Mutating a nanobody against a RimJ/RimL family acetyltransferase

The target is a RimJ/RimL family protein N-acetyltransferase from Cytophagales: MTVIKLRPYRREDAENLVRYANNPGVTRGVRDSFPSPYTSADAQVWIAQCLEEPAASRQLNRAITLADELIGGIGVIPNGDVFRYSAEVGYWLGEPFWGQGYASDALRQITALAFAQTDLHRLYAGVFAFNQASMRVLEKAGYHREAIHQSAVYKEGQFWDEHLFVKFRG

The starting nanobody, numbered sequentially along its chain: EVQLVESGGGLVQAGGSLRLSCAASGSTFYKYWTRWYRQAPGKQRELVASIYRYDFIAYVDSVKGRFTISRDNAENTLYLQMNSLKPEDTAVYYCWDSMYFFGAKSYWGQGTQVTVSS

Backbone model:
């Protein structure tokens, strides 16, 4: 049976990172700052940044893997100040691996890890309105829609709503 | 296009203070990852401090209690207040910005020299 596992990035992940992140289907569902095209230099910089991150930061960045091979990425980015118990969750998954429950499984794993290893209380993710698949992934991982931010996103020449999903500790 | 320009470096006696600034265009420092790095002669560039949205901040141990990272959203400027400077702090200081996680494009400034005399 094939089961995804989350692990820290390593330098050897760069080839698979480029292979799967350099895909228009993947980049459509993420912010414009996600590199497109996604190059070897982009992968090397990202992996180095993850390896440099201080352990005390509460930030979690993990490769999503099958049989130890990177197939996507998932992360938790804490906020500060009055929002210090909230964190943003984001993920992407290589197109060949969609529709197999891997993204929901990765979300369940990172959510459990975040609540086990940090003092975070609230995890949230914003999803572009056209990305119905990602909304289902979040629901399957136990997140619920909290808000709709009307016309918040500009992508592919038009405005889209952003759907905000949340999960609380406990 | 993101452009980062550092300033505020100079020569200072040990125990003194400097305030570095990094002005940005095409970026907002409150979004994701913003950092100060430094590079001493003959050494690898090293992380000094990080700041994220809503002032989530981390420092490396060698500067804790002496350095303070901050930003001014109205001026779109990142700061590094450096107190109790030591000769070991002598380096070129760089600001760095990334607008998204998962391998988002990142940008470096040109650097500003800090020299701490004994």
């Amino acid at each position: 049976m094939t089961v995804i596992k989350l692990r820290p990035y390593r330098r050897e992940d760069a080839e698979n990172l480029v292979r799967y992140a350099n895909n228009p289907g993947v980049t459509r569902g993420v912010r414009d700052s996600f590199p497109s095209p996604y190059t070897s230099a982009d992968a090397q910089v990202w992996i180095a940044q993850c390896l440099e991150e201080p352990a005390a930061s509460r930030q979690l960045n993990r490769a999503i893997t099958l049989a130890d091979e990177l197939i996507g990425g998932i992360g938790v980015i804490p906020n500060g100040d009055v929002f210090r118990y909230s964190a943003e969750v984001g993920y992407w998954l290589g197109e060949p691996f969609w529709g197999q429950g891997y993204a929901s499984d990765a979300l369940r794993q990172i959510t459990a890890l975040a609540f086990a290893q940090t003092d975070l209380h609230r995890l949230y993710a914003g999803v572009f309105a056209f990305n119905q698949a990602s909304m289902r992934v979040l629901e399957k991982a136990g997140y619920h829609r909290e808000a709709i931010h009307q016309s918040a996103v500009y992508k592919e020449g038009q405005f889209w709503d952003e759907h905000l999903f949340v999960k609380f500790r406990g | 296009e993101v452009q980062l320009v550092e300033s505020g470096g100079g020569l200072v006696q040990a125990g003194g203070s400097l305030r570095l600034s990094c002005a940005a265009s095409g970026s907002t420092f409150y979004k994701y990852w913003t950092r100060w790095y430094r590079q001493a002669p003959g050494k690898q560039r090293e992380l000094v401090a990080s700041i994220y949205r809503y002032d989530f901040i981390a420092y490396v141990d060698s500067v804790k209690g002496r350095f303070t990272i901050s930003r001014d959203n109205a001026e779109n400027t990142l700061y590094l207040q450096m107190n109790s400077l030591k000769p070991e702090d002598t380096a070129v200081y760089y600001c760095w910005d990334s607008m998204y996680f998962f391998g988002a494009k990142s940008y470096w400034g040109q650097g500003t020299q800090v020299t701490v005399s004994s």

Every structure and outcome here is a computer prediction, not a laboratory measurement.

1. Does R53K/F102Y make the binder stick better? No, predicted binding worsens. In the starting design, our first incumbent, CDR2's R53 forms a salt bridge with target E88, while CDR3's F102 lies against target F34, G73 to G75 and G90 to W92. Tyrosine's hydroxyl may suit that snug site poorly, but the mutant has no reliable pose, and either mutation could be responsible.

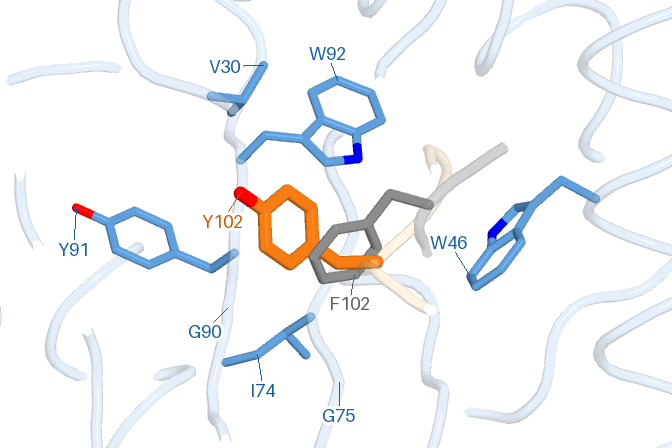
F102Y near target W46, I74 and W92, with the old side chain gray, the new one orange and target residues blue. Throughout, dashed lines are the polar contacts of just the one model drawn; a bond that most other predictions lack is treated as absent in the text.

2. Is R35W/F101Q/F102W worth making? Probably not; binding is predicted to fall. CDR1's R35 pairs with target E52 and E53, and CDR3's F101 rests on target W46 and I77. The mutant removes that charge, makes a hydrophobic contact polar and enlarges position 102. Its placement is too uncertain to separate these effects.

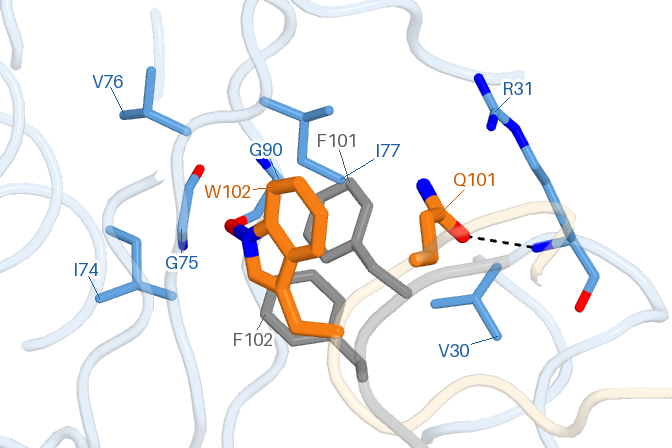
F102W and F101Q near target V30, I74 and I77.

3. Is the binder improved by Y100F/F102N/S106K? It appears not; modelled binding worsens. In CDR3, Y100 leans on target R31, S33 and F34, while S106 only grazes the target. No dependable pose emerges, though polar asparagine seems a poor substitute for F102's nonpolar ring.

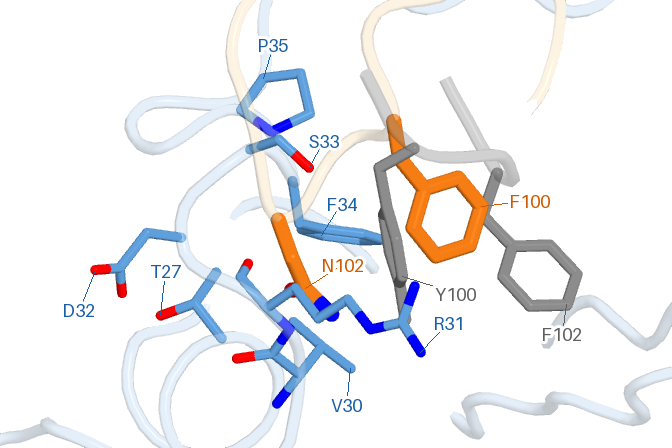
F102N and Y100F, laid onto the incumbent's pose, near target R31, S33 and F34.

4. True or false: A58L/F101V/F102A changes binding very little. False; predicted binding deteriorates. CDR2's A58 hardly reaches target P54, whereas both phenylalanines pack broadly. Shrinking them together may leave too little contact, although there is no trustworthy pose to confirm it.

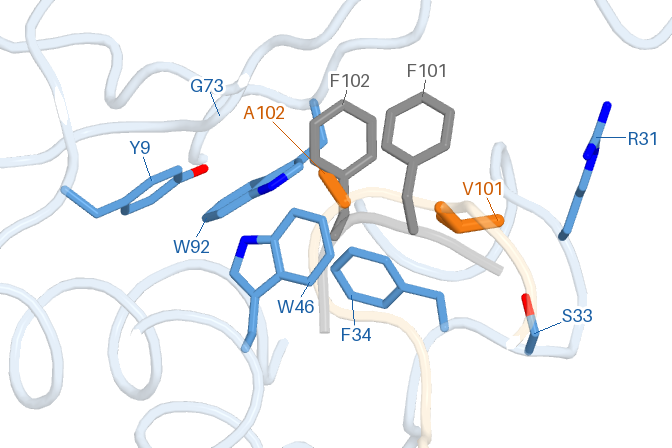
F102A and F101V near target F34, W46 and W92.

5. What would you anticipate from W33L/D55V/F102Y? The prediction is a decline. CDR1's W33 covers target W46 and Q59, and CDR2's D55 just brushes target G80. Again the pose is unresolved. Every mutant so far alters F102, but always in company, so we cannot call it indispensable.

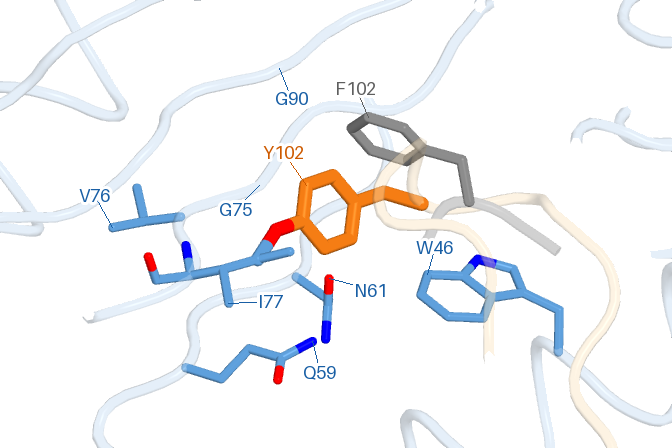
F102Y near target W46, G75 and I77.

6. Would Y52F/F101M/F102P help the binder hold on? Yes, predicted binding improves, and this becomes the incumbent. Binder position 52, in CDR2, trades a hydrogen bond to target Q59 for packing on S57. M101 moves to target V30 and F34, while P102 keeps contact with G73, I74 and G90. Binder W33 also reaches target I77. So position 102 need not be aromatic; proline may steady the loop, though the gain belongs to the three mutations together.

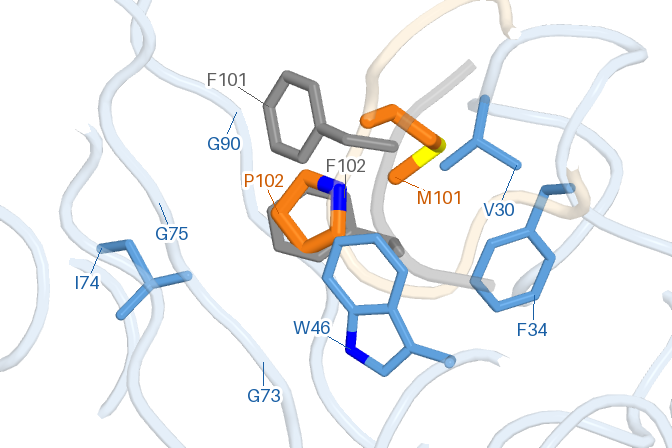
F102P and F101M near target F34, I74 and G90.

7. Is W33M/Y54N/Y100N worth a try? Probably, yes; a gain is predicted, and the mutant takes over. The pose shifts as three aromatics give way. Binder M33 meets target Q49 instead of Q59 and I77. In CDR2, N54 hydrogen-bonds to the backbone of target S57 and touches P78 and N79. Binder N100 exchanges tyrosine's contacts with target R31, W46, N61 and I77 for hydrogen bonds to Q49 and Q59. Small amides plausibly suit these polar partners, offsetting losses such as binder R35's bridge to target E53.

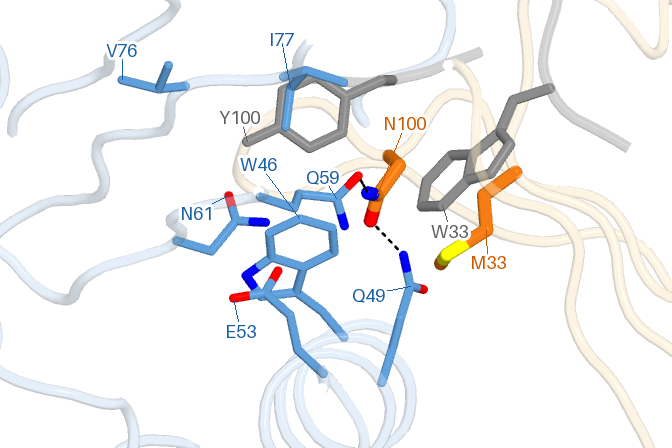
Y100N and W33M near target W46, Q49 and Q59.

8. Does R53L/P102E improve the binder? It appears not; modelled binding is far worse, with no settled pose. Binder R53 sits near the like charge of target R31, but it also bridges to E88, which leucine cannot do. Glutamate at 102 meanwhile brings a charge to where proline fits against target I74 and its neighboring glycines. Either could be costly.

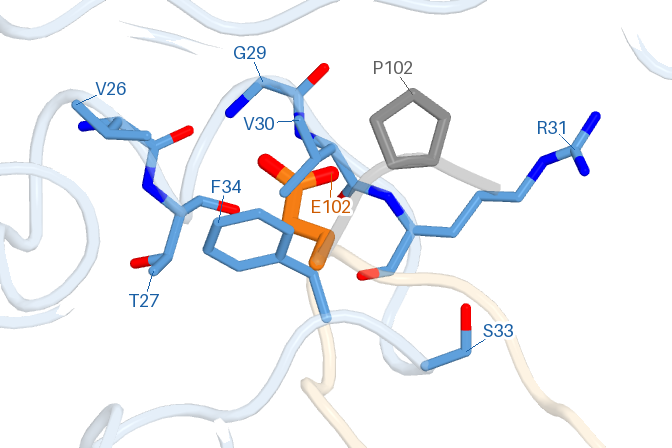
P102E, laid onto the incumbent's pose, near target V30, R31 and F34.

9. True or false: R35K/N54Y/W96S leaves binding much as it is. False; it is predicted to deteriorate sharply. Lysine keeps the charge facing target E52, but tyrosine replaces the amide bonded to target S57, and serine removes the CDR3 ring resting on target Q49. The last two look more disruptive, though no credible pose tests that inference.

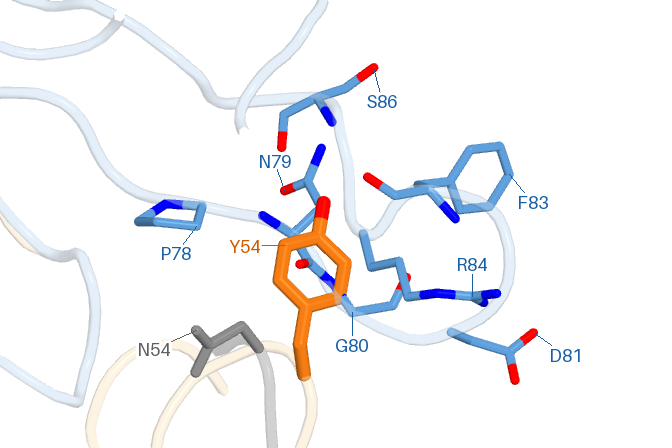
N54Y, laid onto the incumbent's pose, near target P78, N79 and F83.

10. What do you expect of F56Y/S98L/M99E? A decline is predicted. CDR2's Y56 keeps phenylalanine's contacts with target P54, A56 and S57. In CDR3, L98 swaps a hydrogen bond to target Q49 for packing on W46 and Q49, and E99 retains target S33 but loses R31. Binder M101 and P102 also shed contacts, suggesting that the trouble lies in CDR3.

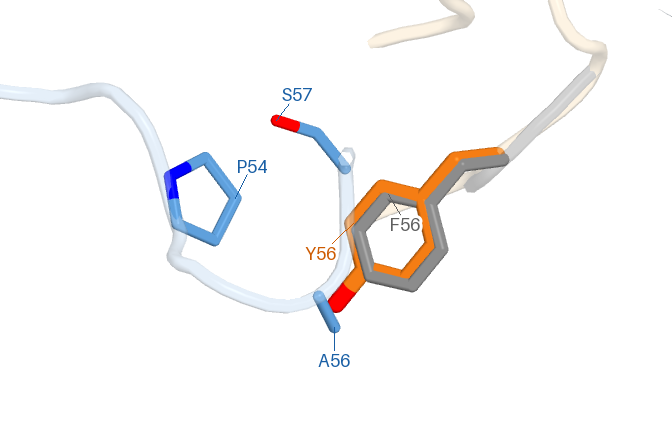
F56Y near target P54, A56 and S57.

11. Does F52E/M101L/G103S make the binder stick better? No, predicted binding is much worse. Binder F52 lies on target P54, S57 and Q59, M101 on target I77 and E88, and G103's backbone bonds to target Y38. Putting a charge into a packed contact, branching a flexible side chain or losing glycine's freedom could each hurt; the mutant cannot be placed reliably.

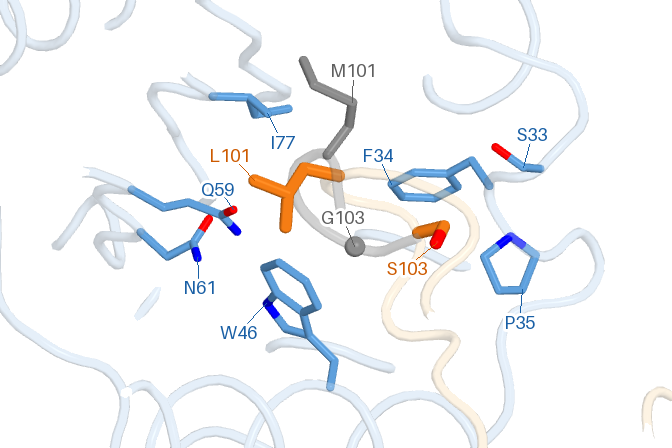
M101L and G103S near target F34, W46 and I77.

12. Is M101V/G103L worthwhile? Probably not; binding is expected to fall. The shorter V101 only skims target I77 and E88. L103 gains packing on target F34, Y38, W46 and W92, but the backbone hydrogen bond to Y38 disappears. Methionine's reach and that bond may matter more than added hydrophobic contact.

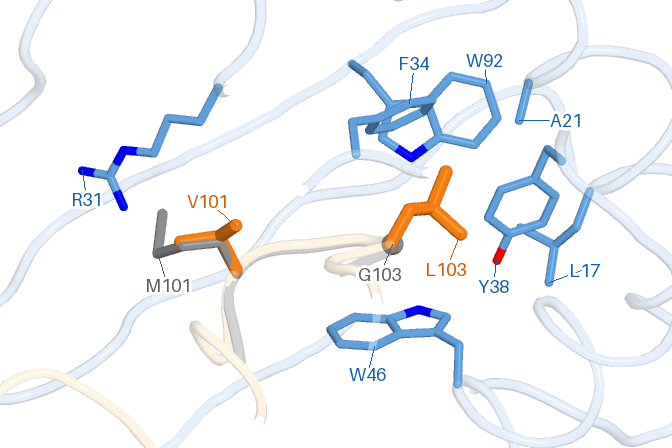
G103L and M101V near target F34, Y38 and W46.

13. Is the binder improved by R35K/F56Y? It appears so in the prediction, and we have a new incumbent. Binder K35 keeps the salt bridge to target E52, which framework Y37 now packs against too. Binder Y56 stays on target A56 and S57 but leaves P54, and M33 and P102 lose some packing. These contacts do not clearly explain the gain. Notice that both mutations appeared earlier in losing combinations.

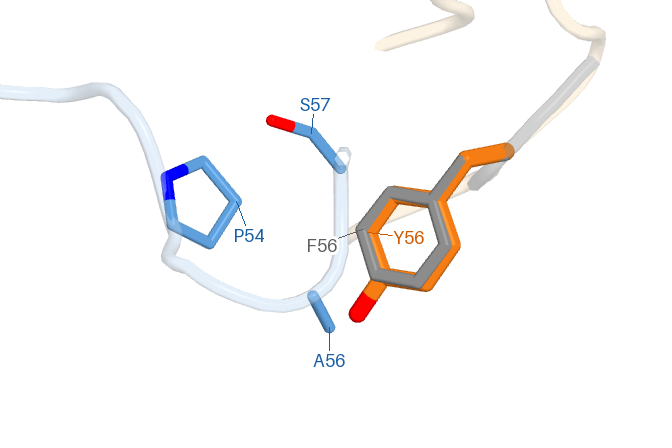
F56Y beside target P54, A56 and S57.

14. True or false: M33P/K35R/W96D makes little difference. False; computed binding drops steeply, leaving no convincing pose. Arginine at binder position 35 has bridged to target E52 before, so suspicion falls elsewhere. Proline may distort CDR1, although M33 scarcely touches the target, and aspartate removes W96's packing on target Q49 while adding negative charge.

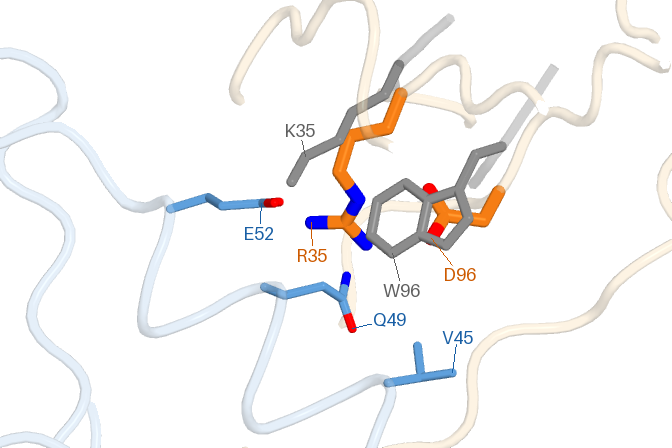
K35R and W96D near target V45, Q49 and E52.

15. What would you anticipate from S98L/M99E? The prediction is a decline. Binder S98 now has no steady contact, and leucine adds packing on target W46 and Q49, while position 99 stays on target S33. Binder K35 gains a hydrogen bond to target Q49, yet framework Y37 and L47 both lose hold of target E52. The pair thus hurts even without an accompanying mutation.

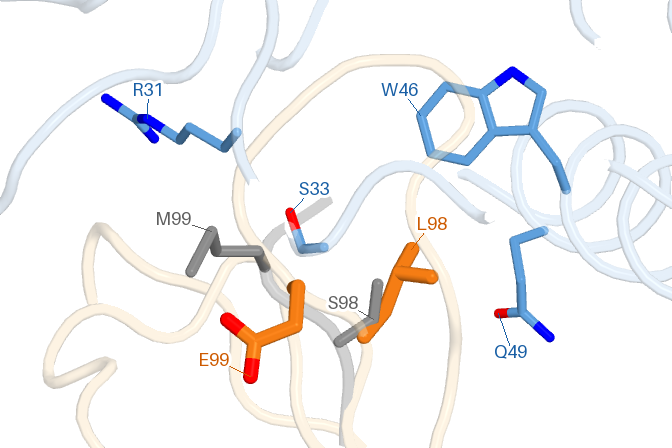
M99E and S98L near target S33, W46 and Q49.

16. Would T34M/D55G/S98L strengthen binding? No, it is predicted to weaken it. Binder positions 34 and 55 make no steady contact before or after. L98 again meets target W46 and Q49, and the same framework contacts with target E52 vanish. That repetition implicates leucine, perhaps nudging the binder aside, though it is never tested alone.

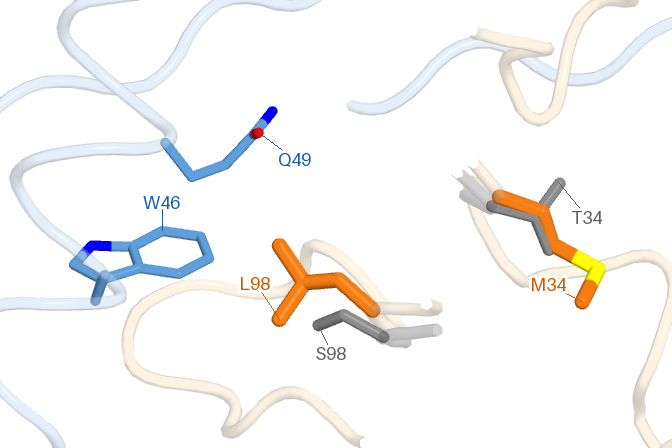
S98L and T34M, with target W46 and Q49.

17. Is R53N/D55T/K105Q worth making? Probably not; a large fall is predicted, with no dependable pose. Binder R53 packs on target I77, hydrogen-bonds to N79 and bridges to E88, and short, neutral asparagine is unlikely to do all that. CDR3's K105 lies along target S33 and P35, while binder D55 has no steady contact. Losing arginine is a plausible cause, but unproven.

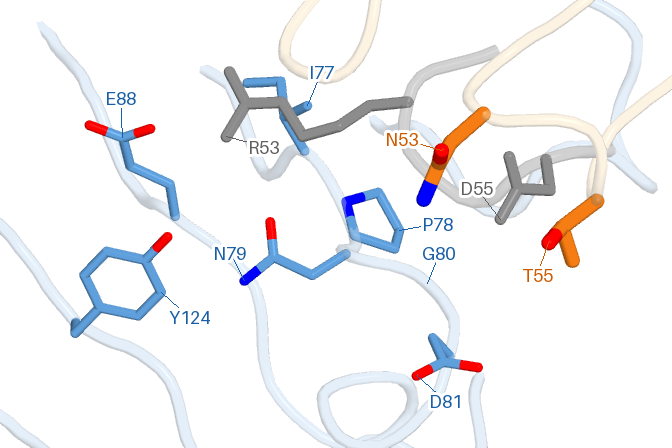
R53N and D55T, laid onto the incumbent's pose, near target I77, N79 and E88.

The best design overall is mutant 13, carrying W33M/R35K/Y52F/Y54N/F56Y/Y100N/F101M/F102P. It is predicted to bind far better than the start, with moderate confidence in its interface: EVQLVESGGGLVQAGGSLRLSCAASGSTFYKYMTKWYRQAPGKQRELVASIFRNDYIAYVDSVKGRFTISRDNAENTLYLQMNSLKPEDTAVYYCWDSMNMPGAKSYWGQGTQVTVSS

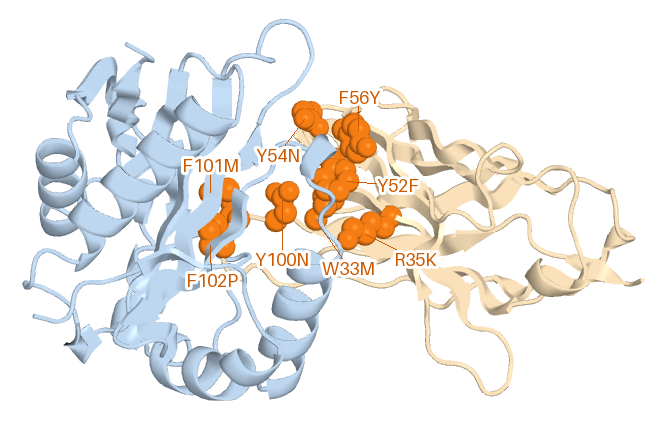
The final complex, target pale blue and binder pale orange, with side chains that differ from the start as orange spheres.

What, then, does this target want? The predictions favor positive charges at binder positions 35 and 53, facing target E52 and E88, with framework Y37 and L47 also against E52. They favor aromatics at 52 and 56 around target S57, tryptophan at 96 on target Q49, and small amides at 54 and 100 for target S57's backbone and Q59. In CDR3 they favor a long, flexible M101 on target I77, a compact P102 against target I74 and G90, and backbone hydrogen bonds from G103 and K105 to target Y38 and S33.

They disfavor combinations that remove R53 or W96, put acids at 52 or 102, give 103 a side chain or place leucine at 98. Since the mutations always come in groups, these preferences remain inferences about each position.